User: The target is a YHS domain-containing protein from Sulfitobacter.

Target sequence: MRPLNRRSFVILTTAIFAAGLTRPLAAGTSRVSTDRAGRAIQGYDTRAYWTVNAAQDGSDDHTVTWNGALWRFANQNDADQFASAPESFAPQFGGFCARAMSLGKVVDGDPEVWRIFEGRLYLFARPAGGKMFDKGEAEIIVKAEQFWQTLY

Starting minibinder: LEPFLEFIRQNGGKSPEEFEDPLTDEILFWMVANDVPSGEFNRLVDRVSEEYRRYVEELRRQQ

The predicted pose of the binder on its target:
């Protein structure tokens, strides 16, 4: 008795093709560059890059837990802004070095070495990574994203 | 350190700051090729950069 399952199989196959285009595979590694205390990007305030155009340390008095990490902020307004749209203000690639990511290595970003490009925050382990990024942002982003998706 | 000695000599005309630019990619490629843990990256950059500074200083003394 198999004839009724064939039509369900065809419908499921169609759904799998459509759903498969929107379901990246998870790799099970850490999603955020954290220190030993679990603080994202060494406790630096991700909003400060936008508001004061500088790297700025956060405070234990203003925190948000998101994506498995503790995010610290210099003031409550920065914390509230982050909490309202964390994906808009968190660094791309979990705060790992975007240049190393584009070459297939997961290296912690330095919160003092940063770029904002097309409204997104990127970190780098060394100043050289930022300089390479300035020479070919789109290529680095595409390669970094390709490797990033193999991890998650 | 030995894998980078020739790289140091090939770049001997650069300032220490300019040397670090191509060095970081060279170290990343080498780390991928040799399955070196990611945590070694900064240590390797620092060690090779220090050796490069010594090399430049030695060249200057030969003047």
């Amino acid at each position: 008795m198999r004839p009724l399952n064939r039509r369900s199989f065809v419908i499921l196959t169609t759904a799998i093709f459509a759903a498969g285009l929107t379901r990246p595979l998870a790799a099970g590694t850490s999603r955020v560059s954290t220190d030993r205390a679990g603080r994202a990007i060494q406790g630096y305030d991700t909003r400060a890059y936008w508001t004061v155009n500088a790297a700025q340390d956060g405070s234990d008095d203003h925190t948000v837990t998101w994506n498995g990490a503790l995010w610290r902020f210099a003031n409550q307004n920065d914390a509230d802004q982050f909490a309202s749209a964390p994906e808009s203000f968190a660094p791309q690639f979990g705060g790992f070095c975007a240049r190393a990511m584009s070459l297939g290595k997961v290296v912690d970003g330095d919160p003092e070495v940063w770029r904002i490009f097309e409204g997104r925050l990127y970190l780098f382990a060394r100043p050289a990574g930022g300089k390479m990024f300035d020479k070919g942002e789109a290529e680095i982003i595409v390669k970094a994203e390709q490797f990033w998706q193999t991890l998650y | 350190l030995e894998p980078f000695l020739e790289f140091i000599r090939q770049n001997g005309g650069k300032s220490p700051e300019e040397f670090e630019d191509p060095l970081t990619d060279e170290i990343l490629f080498w780390m991928v090729a040799n399955d070196v843990p990611s945590g070694e990256f900064n240590r390797l950059v620092d060690r090779v950069s220090e050796e490069y500074r010594r090399y430049v200083e030695e060249l200057r003394r030969q003047q």

Expert: Every structure and every effect on binding here is a computed prediction, not a measurement.

User: In which direction does T24→S push binding?

Expert: Nowhere; predicted binding stays about level, so the starting design remains the parent, the best design so far. T24, in the binder's helix 2, rests against the target's R126 and A128. Serine lacks threonine's methyl group and only grazes them, which suggests that this packing contributes little.

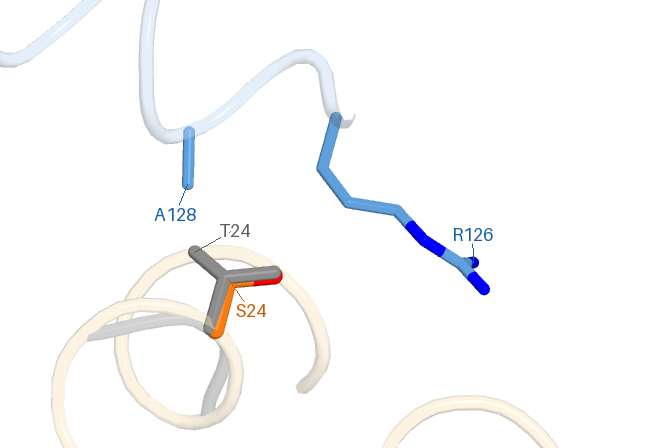
T24→S beside target R126 and A128, with the old binder laid onto the new pose, the old side chain gray, the new one orange and target residues blue. These views use one predicted model apiece and draw its polar contacts as dashes; the text goes by what most predictions agree on, which may be fewer bonds.

User: If D25→E + V45→D were made, would you call the result a stronger or weaker binder?

Expert: Much weaker, by prediction, so the parent stays. Binder D25 in helix 2 forms a salt bridge with target R99, and V45 in helix 3 lies against target R126. The variant cannot be placed reliably. The longer acid may misalign the bridge, or aspartate may suit valine's packing site poorly, but this round cannot separate the two.

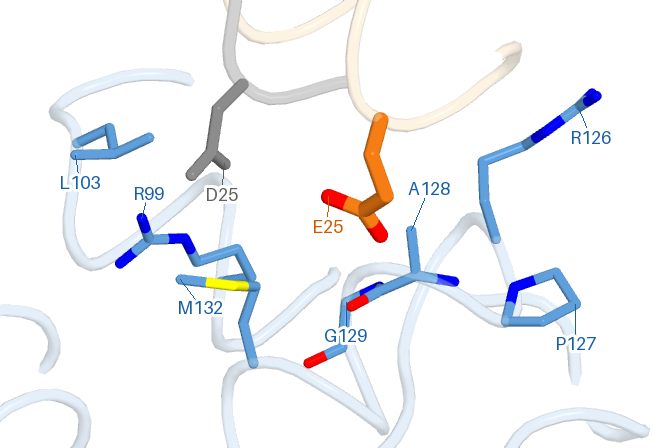
D25→E laid onto the parent's pose, near target R99, L103, R126, P127, A128, G129 and M132.

User: If the parent acquired E20→K + D35→Y, which way would binding move?

Expert: Sharply downward, the prediction says, and neither is kept. Binder E20 in helix 2 pairs with target R126, while the binder's loop residue D35 only brushes target K105. No dependable binding arrangement emerges for the variant. Lysine facing arginine would plausibly turn attraction into repulsion, though the tyrosine may share the blame.

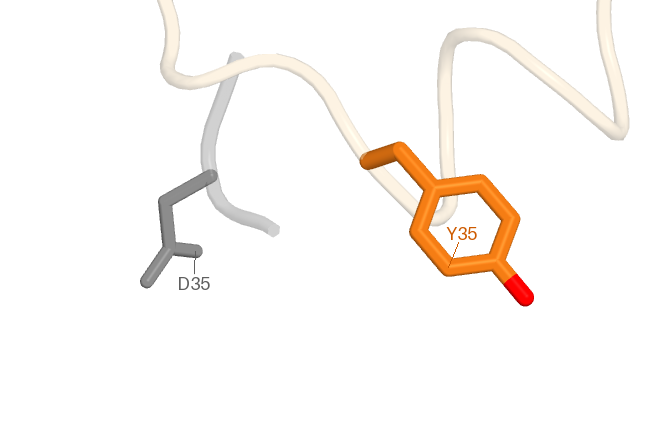
D35→Y laid onto the parent's pose, with no target residue close enough to draw.

User: What is the net effect on binding of F29→R?

Expert: A predicted net gain, and this variant becomes the parent. F29 in helix 2 leaned on target L103; the arginine instead sits near target R99. Neighboring positive charges do not explain a gain. Elsewhere, binder L28 and M31 pick up packing against target K105, while binder T24 loses its contact with target R126, so the benefit may come from a shift in how the helix sits.

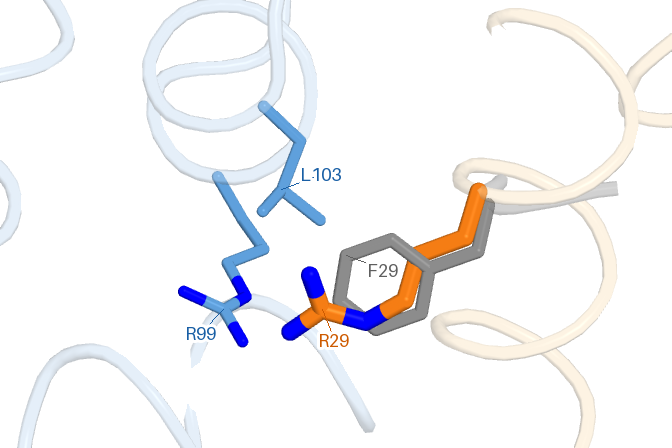
F29→R beside target R99 and L103.

User: Explain how D25→E + P37→D changes binding.

Expert: It severely erodes predicted binding, and the pair is dropped. In the parent, D25 bridges to target R99 and the loop residue P37 hardly reaches target K105. The variant's placement is uncertain. Both pairs containing D25→E have fared badly, which casts suspicion on the longer acid without isolating it.

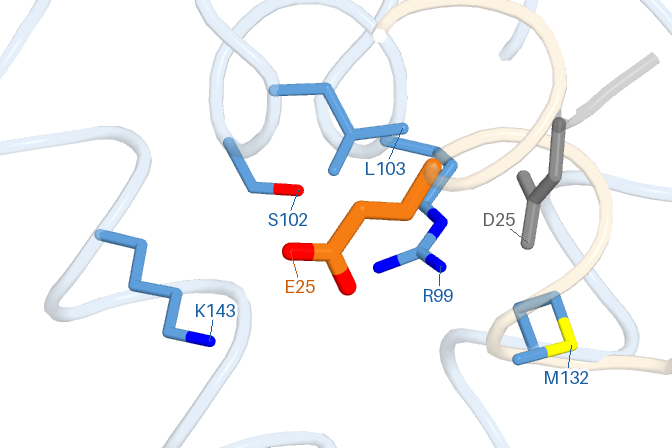
D25→E laid onto the parent's pose, near target R99, S102, L103, M132 and K143.

User: Does D25→R compromise binding relative to the parent?

Expert: Yes, heavily in the prediction, so D25 stays. The acid that paired with target R99 becomes another positive charge, and the binder no longer has a well-defined position. Made alone, this substitution shows that position 25 matters, probably through charge pairing.

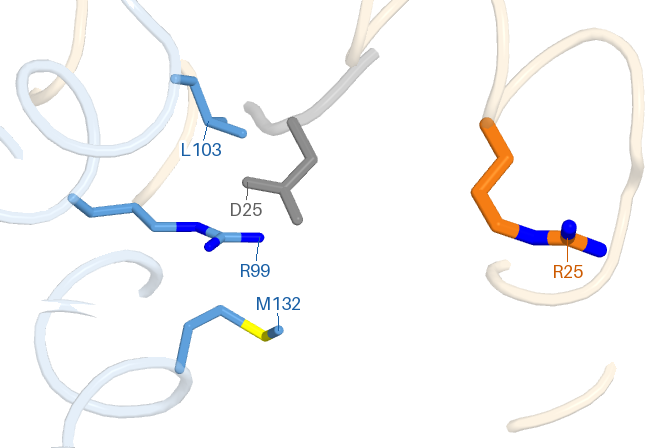
D25→R laid onto the parent's pose, near target R99, L103 and M132.

User: In which direction does R29→V push binding?

Expert: Far downward, as modelled, so R29 stays. Valine removes the like charge near target R99 but only skims R99 and L103. Binder D25, L28 and V32 gain packing with target M132, R99 and L103 respectively. However, binder E20 loses its salt bridge to target R126, and binder M31 leaves target K105. Removing an apparent repulsion seems to have cost more useful contacts elsewhere.

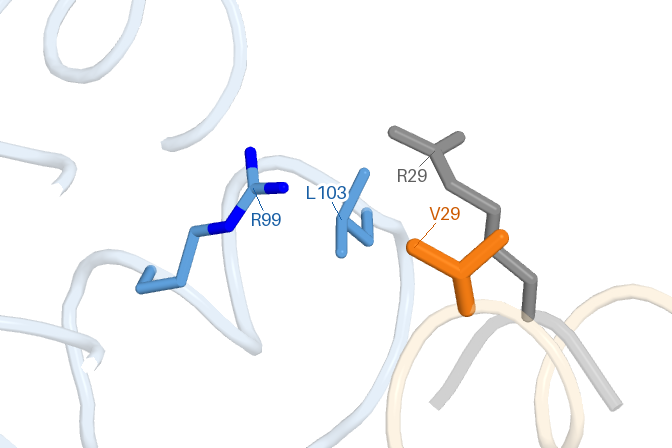
R29→V beside target R99 and L103.

User: With L28→P, would you call the result a stronger or weaker binder?

Expert: Far weaker, by prediction, and it is discarded. L28 in helix 2 nestles against target A100, L103 and K105, whereas the proline variant has no trustworthy fit. Proline offers less hydrophobic reach and cannot donate a backbone hydrogen bond, so it probably harms both the packing and the helix.

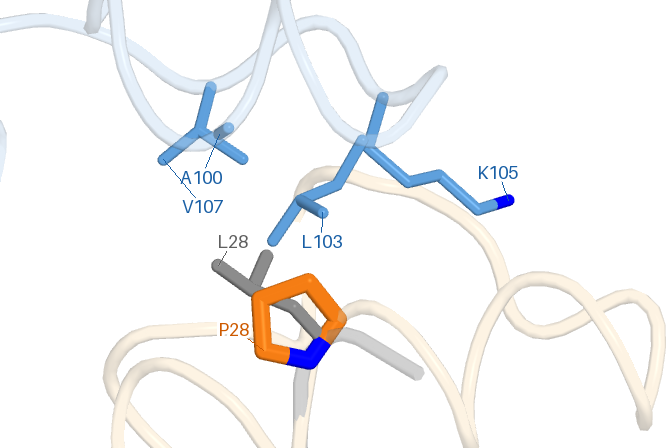
L28→P beside target A100, L103, K105 and V107.

User: Suppose the parent acquires F41→G. Which way would binding move?

Expert: Steeply downward is the expectation, so F41 is retained. Its ring extends from helix 3 to target V107, A125 and R126. With glycine, the complex cannot be modelled with confidence. Removing the side chain likely leaves a gap in the interface and may also loosen the helix.

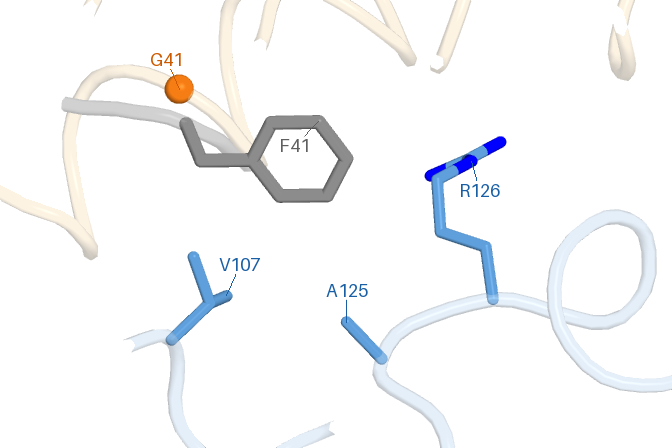
F41→G beside target V107, A125 and R126.

User: What is the net effect of altering the parent by R29→I + S38→A?

Expert: A large net loss in predicted binding, so the parent stands. Binder R29 lies near target R99, and S38 in helix 3 hydrogen-bonds to the backbone of target V106. The variant has no reliable placement. Alanine lacks the hydroxyl for that bond, but isoleucine branches like the valine that fared poorly at 29, so either could be responsible.

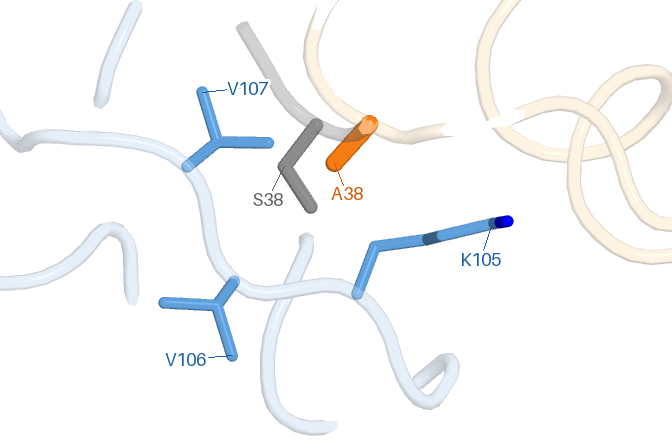
S38→A beside target K105, V106 and V107.

User: Briefly, how does L5→D + E51→R change binding?

Expert: It boosts predicted binding, and both substitutions enter the parent. Position 5 in helix 1 and position 51 in helix 3 make no lasting contact with the target before or after, so contacts do not explain the gain. An effect on the binder's own fold is possible, and neither substitution can be credited alone.

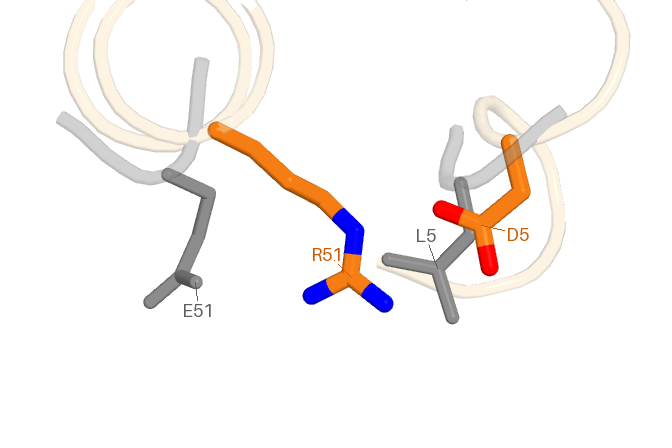
L5→D + E51→R, with no target residue close enough to draw.

User: Does P22→V compromise binding relative to the parent?

Expert: No, it is a predicted improvement and is carried forward. Neither residue at this helix 2 position steadily touches the target, but binder E17 gains a salt bridge with target K131. Replacing proline may let the helix adjust and bring that acid within reach.

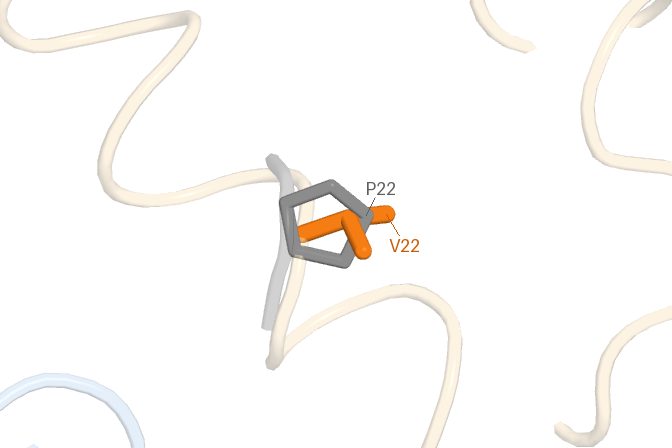
P22→V, with no target residue close enough to draw.

User: In which direction does M31→F push binding?

Expert: Strongly downward in the prediction, so M31 stays. Both side chains reach from helix 2 to target K105, but with phenylalanine, binder L28 loses its own contact with that lysine. The rigid ring may crowd a spot where flexible methionine fits.

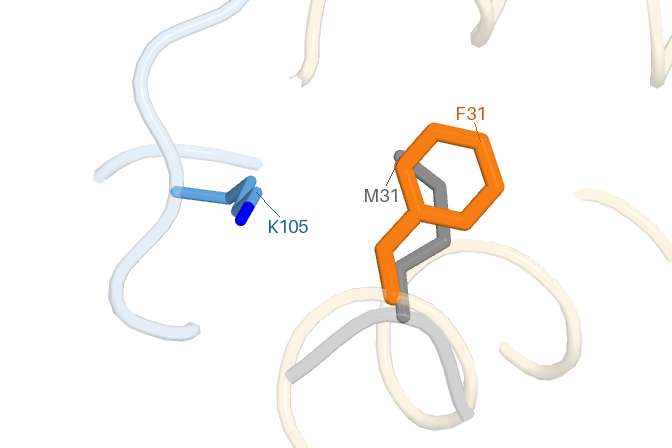
M31→F beside target K105.

User: If D25→I were made, would the binder be stronger or weaker?

Expert: Much weaker, as computed, and it is not adopted. In this parent, D25 both pairs with target R99 and touches target L103. The variant finds no convincing position on the target. Isoleucine could offer packing but no charge, which points again to the salt bridge.

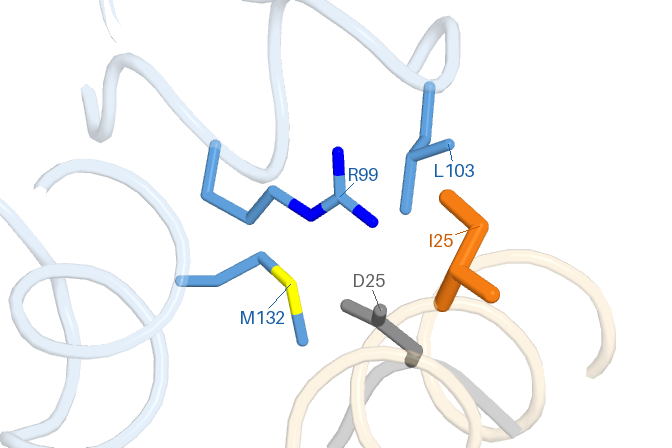
D25→I laid onto the parent's pose, near target R99, L103 and M132.

User: If the parent acquired M31→L, which way would binding move?

Expert: Downward, by prediction, though less than with phenylalanine, and the parent is unchanged. Leucine meets target K105 as methionine does, so the contacts do not account for the loss. Together, the two replacements suggest that a slender, unbranched side chain fits best here.

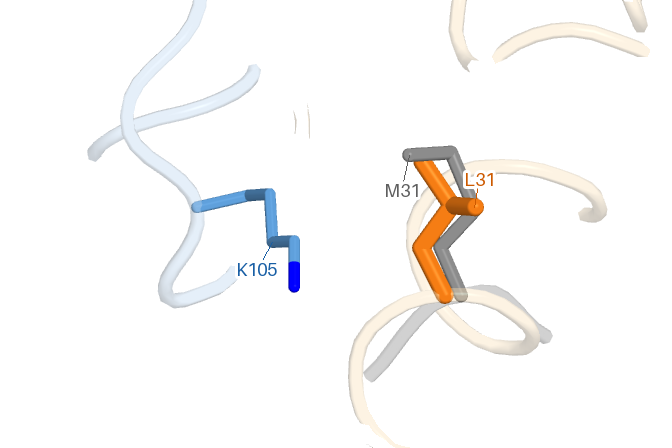
M31→L beside target K105.

User: What is the net effect on binding of D21→F?

Expert: A predicted net loss, so D21 remains. This helix 2 aspartate lies against target K131 and forms a salt bridge with it. Phenylalanine spreads across target A128, K131, M132 and K135 but cannot pair with a charge. The broader contact apparently fails to repay the lost bridge.

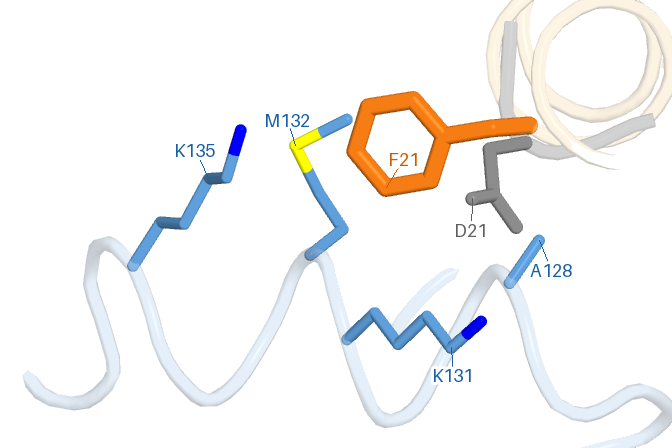
D21→F beside target A128, K131, M132 and K135.

User: How does W30→Y change binding?

Expert: It leaves predicted binding about as is, and the parent keeps W30. Neither aromatic side chain makes a persistent target contact from this spot in helix 2, which may be why the exchange is tolerated.

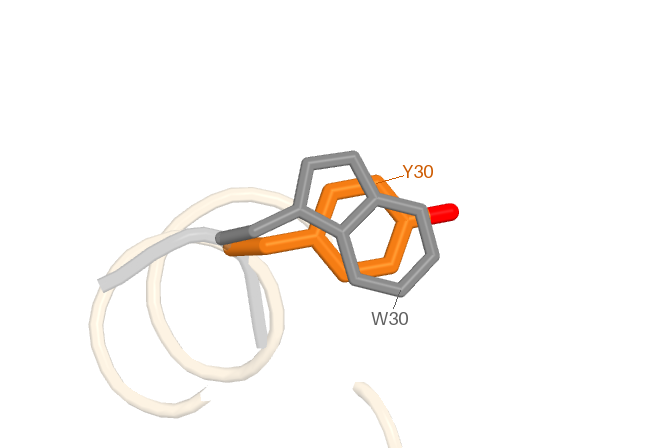
W30→Y, with no target residue close enough to draw.

User: Does D25→I + V36→Q compromise binding relative to the parent?

Expert: Yes, predicted binding falls a long way, and neither is kept. Binder I25 lies against target M132, giving up aspartate's bridge to target R99 and its contact with target L103. Binder R29 is also no longer near R99. The binder's loop position 36 keeps its hydrogen bond to target K105, since that bond uses the backbone. D25→I was very damaging alone, so it is the likelier cause.

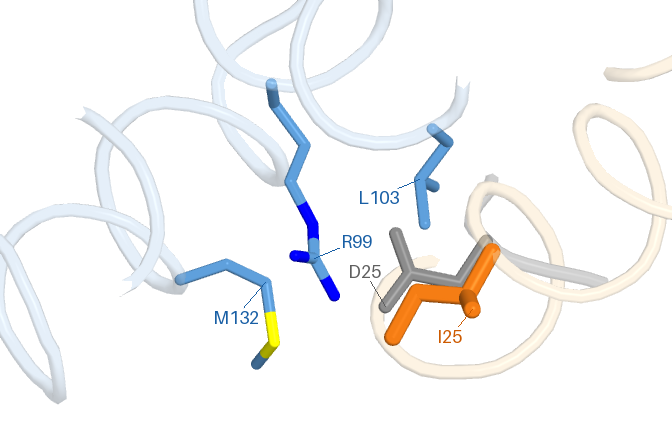
D25→I beside target R99, L103 and M132.

User: In which direction does V32→I push binding?

Expert: Nowhere much, as modelled, so V32 stays. From helix 2, valine touches target K105. The larger isoleucine also reaches target L103 and G104, and binder T24 regains contact with target R126. There seems to be room for the extra carbon, but filling it brings no clear benefit.

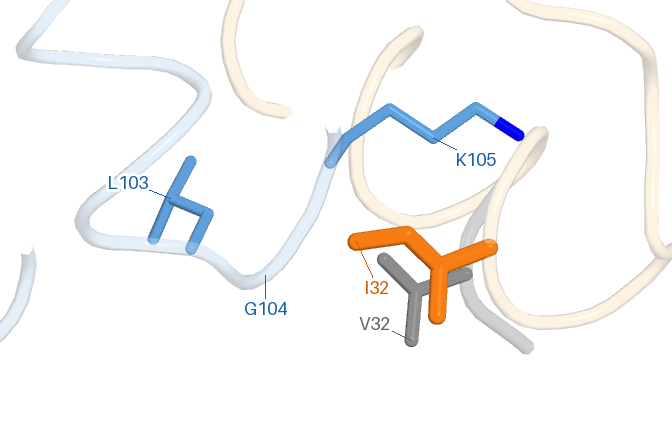
V32→I beside target L103, G104 and K105.

User: Which design is best overall?

Expert: The one carrying L5→D + P22→V + F29→R + E51→R. It is predicted to bind far better than the starting design, and its interface is modelled with confidence.

Its sequence: LEPFDEFIRQNGGKSPEEFEDVLTDEILRWMVANDVPSGEFNRLVDRVSERYRRYVEELRRQQ

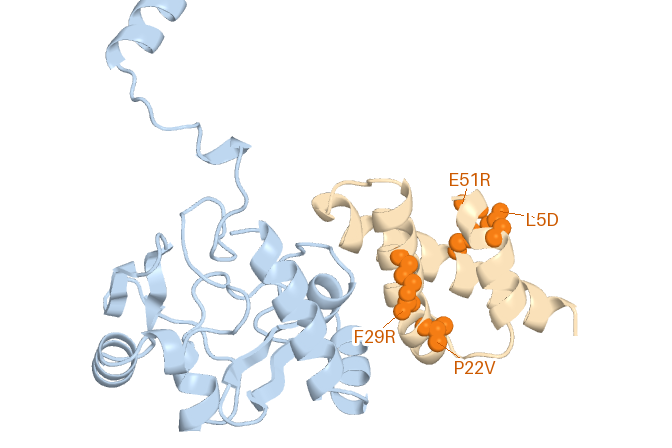
The whole final complex, with the target pale blue, the binder pale orange and the side chains that differ from the start as orange spheres.

User: What does this target want from a binder?

Expert: The predictions favor acids facing its positive charges, around a patch of hydrophobic packing. Binder D25 pairs with target R99, binder E17 and D21 with target K131, and binder E20 and D46 with target R126. Single substitutions support aspartate at 25 most strongly and at 21 as well; E20 was only changed in a pair, and E17 and D46 not at all.

For packing, they favor leucine at binder position 28 against target A100, L103 and K105, flexible methionine at 31 against target K105, and phenylalanine at 41 against target V107, A125 and R126. Binder V36 and S38 add hydrogen bonds to target K105 and V106, while binder N42 and V45 engage target R126, though their individual worth is unknown. Binder position 24 tolerates serine, 30 tyrosine and 32 isoleucine.

The predicted gains come from outside those anchors: arginine at 29, valine at 22, and D5 with R51, all probably acting indirectly. The predictions argue against removing or reversing the charge at 25, proline at 28, glycine at 41, valine at 29, a ring or branch at 31, and trading the salt bridge at 21 for wider hydrophobic contact.